Researcher: The target is a bacterial GYD domain-containing protein.

Target sequence: MATFVLTINWTDQGIRAVKDAPKRSAAAKELAKKFGVELKEVYLTSGAHDILVIAEAPLGDHVTKFALAIGSQGNVRTSTSRAWPEAEWTKLISELP

Starting minibinder: SNESGWEGPPTPRRRRAIRRTIADVEREIKGYEGLLRYFQRFPKPGPHIRELMAEAKREIKALANFKAELEDMLAN

This is the structural model for those sequences.
């Protein structure tokens, strides 16, 4: 299992129906399971993005397929990054000369 | 619904989502390629760097395959 970070911005459609965002988030967690994606943490954020998600999946294409499915609903735009938790990335750094 | 995983030609909204996803996939692939270029410089990588490089290669292949599926959806 690998860790991914999704940044999410609401579209104009998503903002106009923002009171539906909790229901959309709950539905997204269930939809993610169908793609083999687990949404571990979901945060409302200030700044450049509206939502930040910490997800786990076997491979990044699972997450990107999920992102296409939710993006196709027209409420959000997403961006996906592979992320390593601190315990993992510190091991990587320790191997550098 | 059909066996191809889509229900006929994509709508304009779905076509826009597919194009955005292709861009995201391309960015992800470039990110993994950058990691490979960086770590391939080390003559005897340790086990965690070796695992990262192996994962990056698997991810690039999987993402490239998905990108090809998306491009086919736009062409049809």
């Amino acid at each position: 299992m690998a860790t991914f970070v999704l940044t999410i911005n609401w579209t104009d459609q998503g903002i106009r129906a923002v009171k539906d965002a909790p229901k959309r988030s709950a539905a997204a967690k269930e939809l993610a399971k169908k793609f083999g994606v687990e949404l571990k943490e979901v945060y409302l954020t200030s700044g450049a993005h509206d939502i930040l998600v910490i997800a786990e999946a076997p491979l990044g294409d699972h997450v990107t397929k999920f992102a296409l499915a939710i993006g196709s609903q027209g409420n959000v735009r997403t961006s996906t990054s592979r992320a390593w938790p601190e315990a993992e990335w510190t091991k990587l750094i320790s191997e550098l000369p | 619904s059909n066996e191809s995983g889509w229900e006929g030609p994509p709508t304009p909204r779905r076509r826009r989502a597919i194009r955005r996803t292709i861009a995201d996939v391309e960015r992800e692939i470039k990110g993994y390629e950058g990691l490979l270029r960086y770590f391939q410089r080390f003559p005897k990588p340790g086990p965690h760097i070796r695992e990262l490089m192996a994962e990056a290669k698997r991810e690039i292949k999987a993402l490239a395959n998905f990108k090809a599926e998306l491009e086919d959806m736009l062409a049809n």

Modeller: All structures and binding effects here are computed by a model, not measured.

Researcher: What does K57A do in the binder's second helix?

Modeller: It is computed to be neutral. Neither lysine nor alanine keeps a lasting contact with the target, which probably explains the indifference. The starting sequence remains the working design.

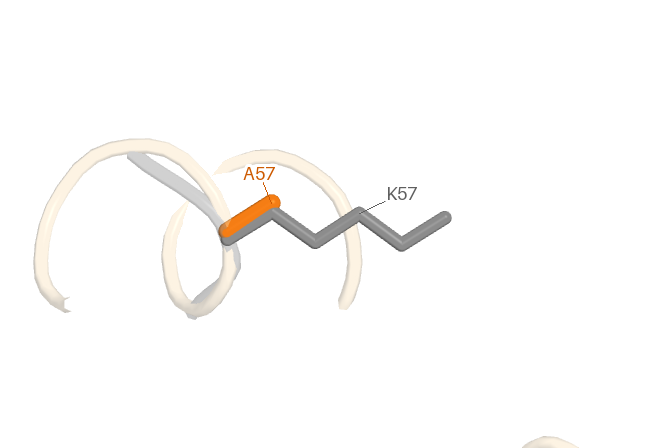
K57A, with the old side chain gray and the new one orange; target residues, otherwise blue, are too distant to appear. The close-ups each come from a single predicted structure, whose polar contacts are dashed; a bond that most other predictions lack is treated as absent in the text.

Researcher: And R13E, a charge reversal in the first helix?

Modeller: Predicted binding is about the same, so it is not kept. Binder Arg13 hydrogen-bonds to target Gln13, whereas glutamate finds no stable partner. Binder Arg27 also loses its bond to target Ser79, but binder Arg20 no longer sits close to the like charge of target Arg77, which may compensate.

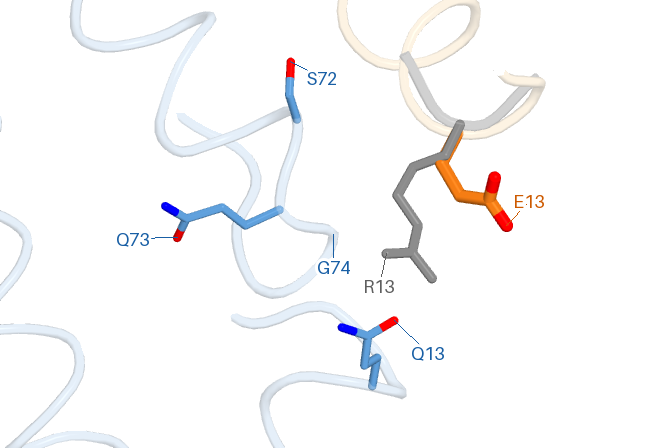
R13E beside target Gln13, Ser72, Gln73 and Gly74.

Researcher: What about Y32R, further along that helix?

Modeller: This replacement is also computed to be neutral and is left out. The tyrosine rests against target Arg82, while arginine only grazes target Phe4, Gly60 and Arg82. Elsewhere, packing is gained at target Leu68 and Leu59 and lost at Thr80 and Trp84, perhaps an even trade.

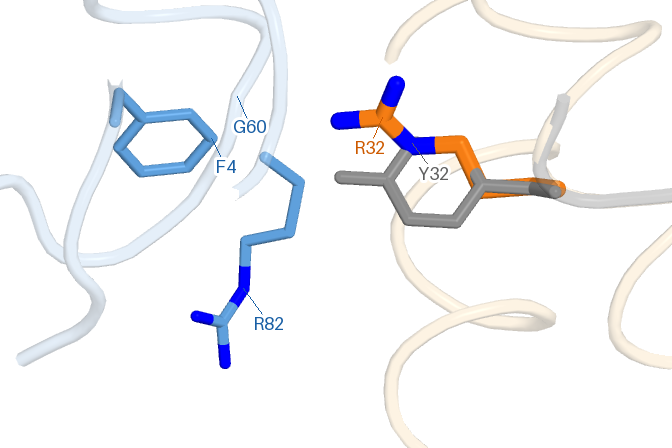
Y32R with target Phe4, Gly60 and Arg82.

Researcher: How does Y38K fare, also in the first helix?

Modeller: It is a far poorer predicted binder and is dropped. The tyrosine only brushes target Leu96, yet with lysine the binder cannot be placed reliably on the target. That slight contact does not explain so large a loss.

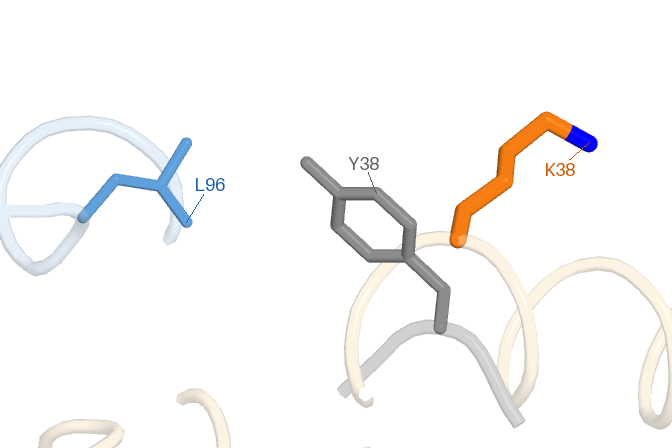
Y38K near target Leu96.

Researcher: What happens with a bulkier side chain in that helix, A17W?

Modeller: The mutant is predicted to bind worse, so alanine stays. Binder Ala17 sits against target Ser72. Tryptophan also reaches target Leu68 and Gly71, hydrogen-bonding to the latter's backbone, but binder Glu28 and Leu63 lose their packing against target Thr80 and Asp61. The large ring may shift the binder enough to loosen distant contacts.

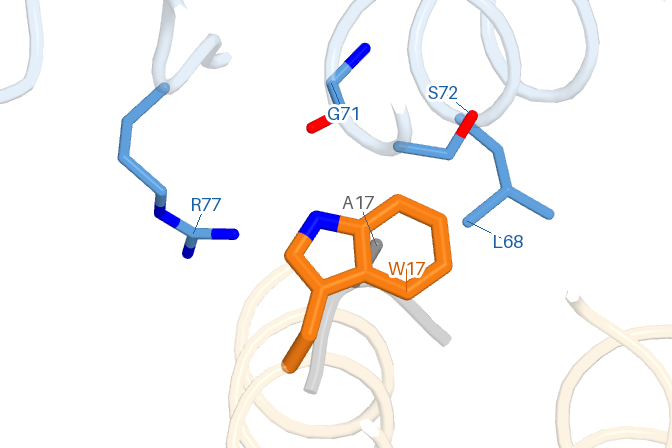
A17W among target Leu68, Gly71, Ser72 and Arg77.

Researcher: And R20L together with Y32L, both in the first helix?

Modeller: The pair is computed to be unfavorable and is set aside. Binder Leu20 still lies against target Arg77, without arginine's like charge, and binder Asp24 gains a hydrogen bond to target Ser79. However, binder Leu32 loses the tyrosine's contact with target Arg82. That could be the cost, though neither replacement is tested alone.

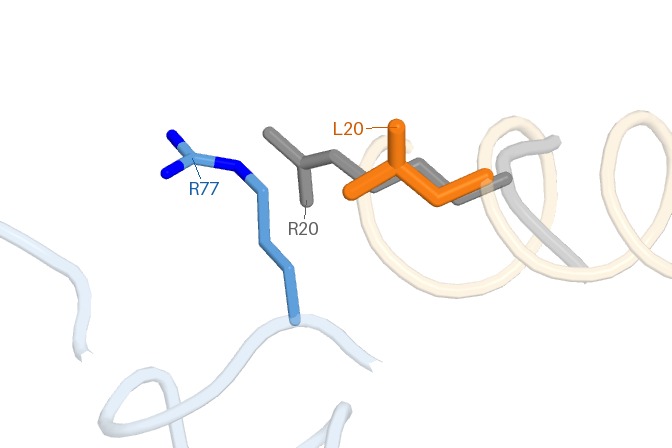
R20L beside target Arg77.

Researcher: What does Y32V do by itself?

Modeller: It gives a poorer predicted binder, so tyrosine remains. Valine loses touch with target Arg82, and binder Glu28 comes off target Thr80, although binder Arg58 gains contact with target Leu59. Taken with the arginine and leucine mutants, this suggests that position 32 needs enough length to reach the target.

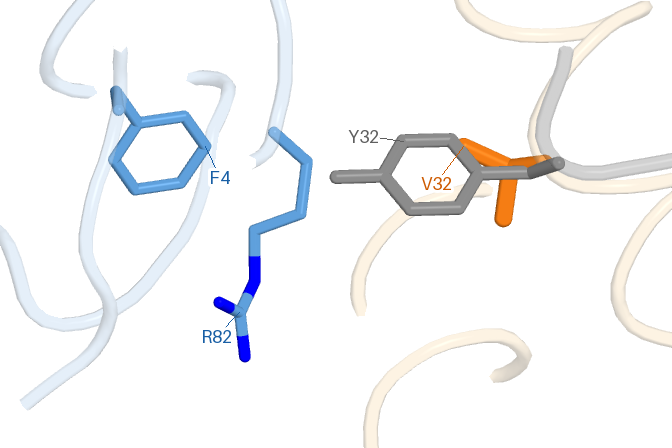
Y32V with target Phe4 and Arg82.

Researcher: How about I18Q, earlier in the same helix?

Modeller: It is predicted to bind worse and is not carried forward. Both side chains lie against target Leu68, so the difference is probably chemical: a polar amide is a less suitable partner for leucine than isoleucine's hydrocarbon.

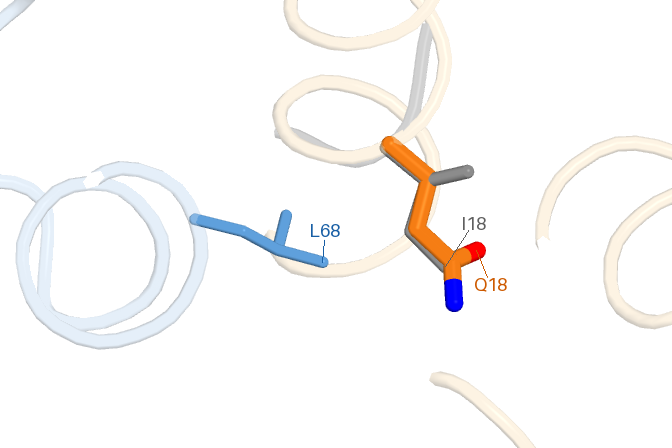
I18Q next to target Leu68.

Researcher: Back at binder position 17, what does A17G do?

Modeller: It is computed to be unfavorable, and alanine again stays. The contact with target Ser72 disappears, leaving glycine just skimming target Leu68. Glycine also tends to destabilize helices. Given the tryptophan result, a small side chain seems to fit here better than a bulky one or none.

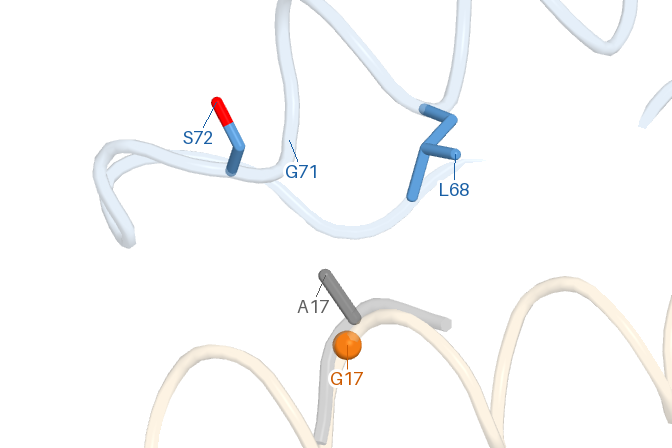
A17G with target Leu68, Gly71 and Ser72.

Researcher: And E28Q, in the middle of the first helix?

Modeller: This mutant is predicted to bind far better and becomes the working design. Like glutamate, glutamine hydrogen-bonds to target Thr64 and rests on target Thr80. Binder Asp24 gains a bond to target Ser79, while binder Leu63 leaves target Asp61. With the local contacts unchanged, the likely reason is charge: a neutral amide costs less to withdraw from water than a carboxylate lacking a salt bridge.

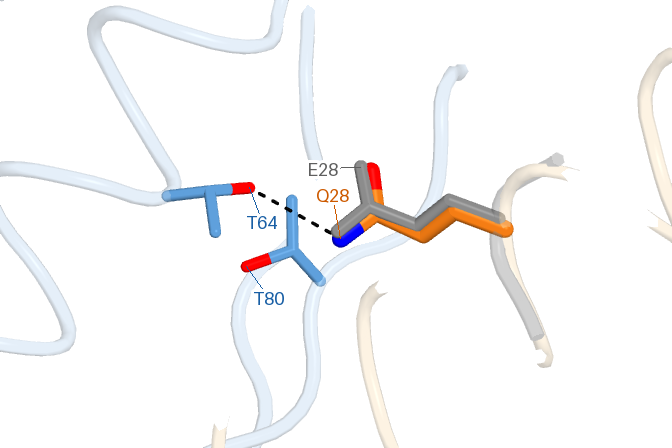
E28Q beside target Thr64 and Thr80.

Researcher: What comes of adding G46A, in the loop between the helices, and H48F, in the second helix?

Modeller: The result is a poorer predicted binder, so neither is kept. Binder Ala46 presses on target Glu95, which glycine only grazed. Binder Phe48 retains contact with target Lys91 and Glu95 and adds Glu88 and Leu92. But target Glu95 loses its hydrogen bonds to the histidine side chain and the backbone of binder Ile49. Extra packing apparently fails to repay them, though the replacements' effects cannot be separated.

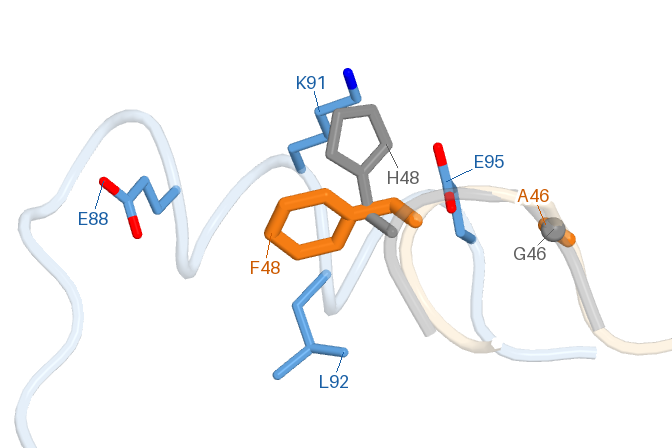
H48F and G46A with target Glu88, Lys91, Leu92 and Glu95.

Researcher: What about R13V with V25I, both in the first helix?

Modeller: Together they are computed to be favorable, and both join E28Q in the working design. Binder Val13 gives up arginine's hydrogen bond to target Gln13 and only brushes the target from Gly71 to Gly74. Binder Ile25 settles against target Thr64, which valine scarcely reached. Binder Ile18 gains packing against target Leu68, and binder Ala17 shifts from target Ser72 to Gly71. Isoleucine's extra carbon may fill a gap, but either replacement could be responsible.

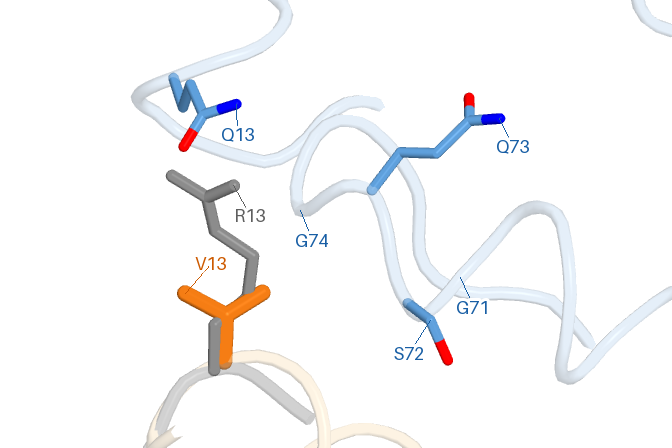
R13V with target Gln13, Gly71, Ser72, Gln73 and Gly74.

Researcher: And S4F, in the binder's N-terminal loop?

Modeller: It makes a better predicted binder and enters the working design. Serine has no lasting contact, whereas phenylalanine nestles against target Phe35, Lys65, Leu68 and Ala69. Binder Glu3 gains a salt bridge to target Lys65, and binder Trp6 meets target Leu68 and Ser72, although binder Arg14 loses its bond to that serine and binder Ala17 leaves target Gly71. The ring plausibly anchors the loop on a largely hydrophobic patch.

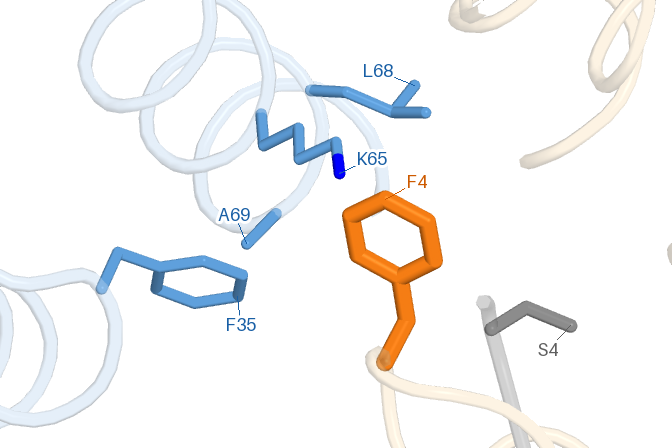
S4F among target Phe35, Lys65, Leu68 and Ala69.

Researcher: Returning to the first helix, how does I18M do?

Modeller: Predicted binding is essentially unchanged, so isoleucine stays. Methionine lies against target Leu68 just as isoleucine does. Since glutamine also makes that contact yet fares worse, hydrophobic character seems to matter more here than exact shape.

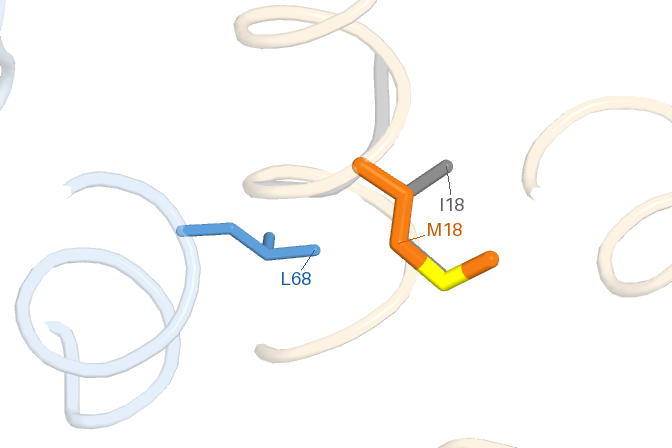
I18M next to target Leu68.

Researcher: What about T21L and D24L, a turn apart in that helix?

Modeller: The mutant is predicted to bind far worse, and both are discarded. Binder Leu21 keeps threonine's contact with target Leu68 and adds Thr64. Binder Leu24 still touches target Ser79 but cannot make aspartate's hydrogen bonds to that serine and the target's Thr80 backbone. Binder Gln28 also loses target Thr64 and Thr80, and binder Leu35 loses target Trp84. Disruption of this polar network is a likely cause, though crowding at position 21 may contribute.

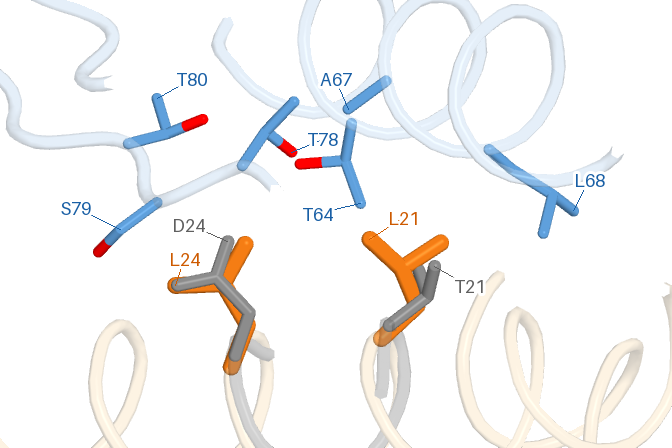
D24L and T21L with target Thr64, Ala67, Leu68, Thr78, Ser79 and Thr80.

Researcher: And A62E, in the second helix?

Modeller: It is computed to be neutral, leaving the working design as it is. Both side chains touch target Asp61, but glutamate brings a like charge close, and binder Leu63 loses its contact with that aspartate. Water may screen the repulsion, though the contacts alone do not explain the tolerance.

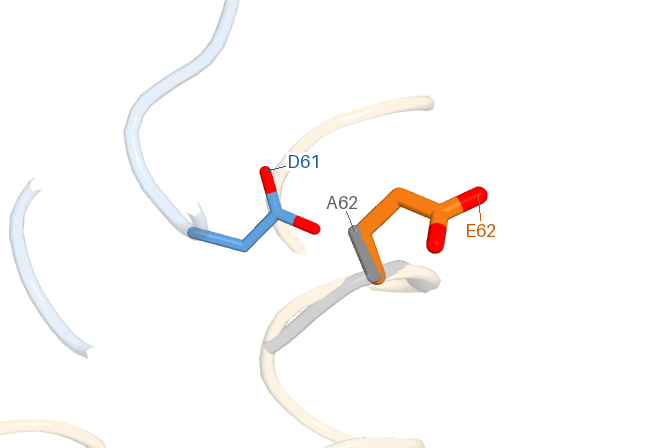
A62E beside target Asp61.

Researcher: Which design comes out best overall?

Modeller: The one carrying S4F, R13V, V25I and E28Q. It is a far better predicted binder than the start, with a confidently modelled interface.

Final sequence: SNEFGWEGPPTPVRRRAIRRTIADIERQIKGYEGLLRYFQRFPKPGPHIRELMAEAKREIKALANFKAELEDMLAN

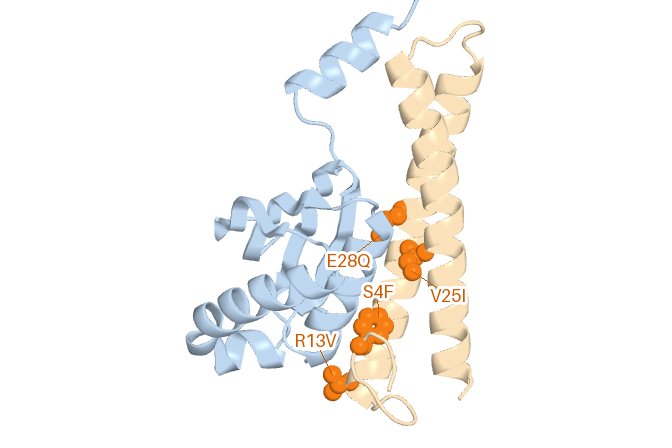
The final complex, with the target pale blue, the binder pale orange and side chains that differ from the start as orange spheres.

Researcher: So what does this target want from a binder?

Modeller: The predictions favor hydrophobic cover around target Leu68 and Thr64: an aromatic ring at binder position 4, isoleucine or methionine at 18, and a small alanine at 17. Binder Ile25 and Val13 are favored as a pair.

Beside that patch they favor hydrogen bonding, from binder Asp24 to target Ser79 and Thr80, and especially from a neutral binder Gln28 to target Thr64. Further along, a long side chain at binder position 32 reaches target Arg82, and binder His48 bonds to target Glu95. Binder Leu35, Phe39, Phe42 and Leu52 cover target Trp84, Leu92 and Leu96, though no mutant tests them.

The predictions argue against glycine or tryptophan at binder position 17, glutamine at 18, a short side chain at 32 and lysine at 38. They also disfavor the pairs T21L with D24L and G46A with H48F, both of which trade hydrogen bonds for nonpolar bulk.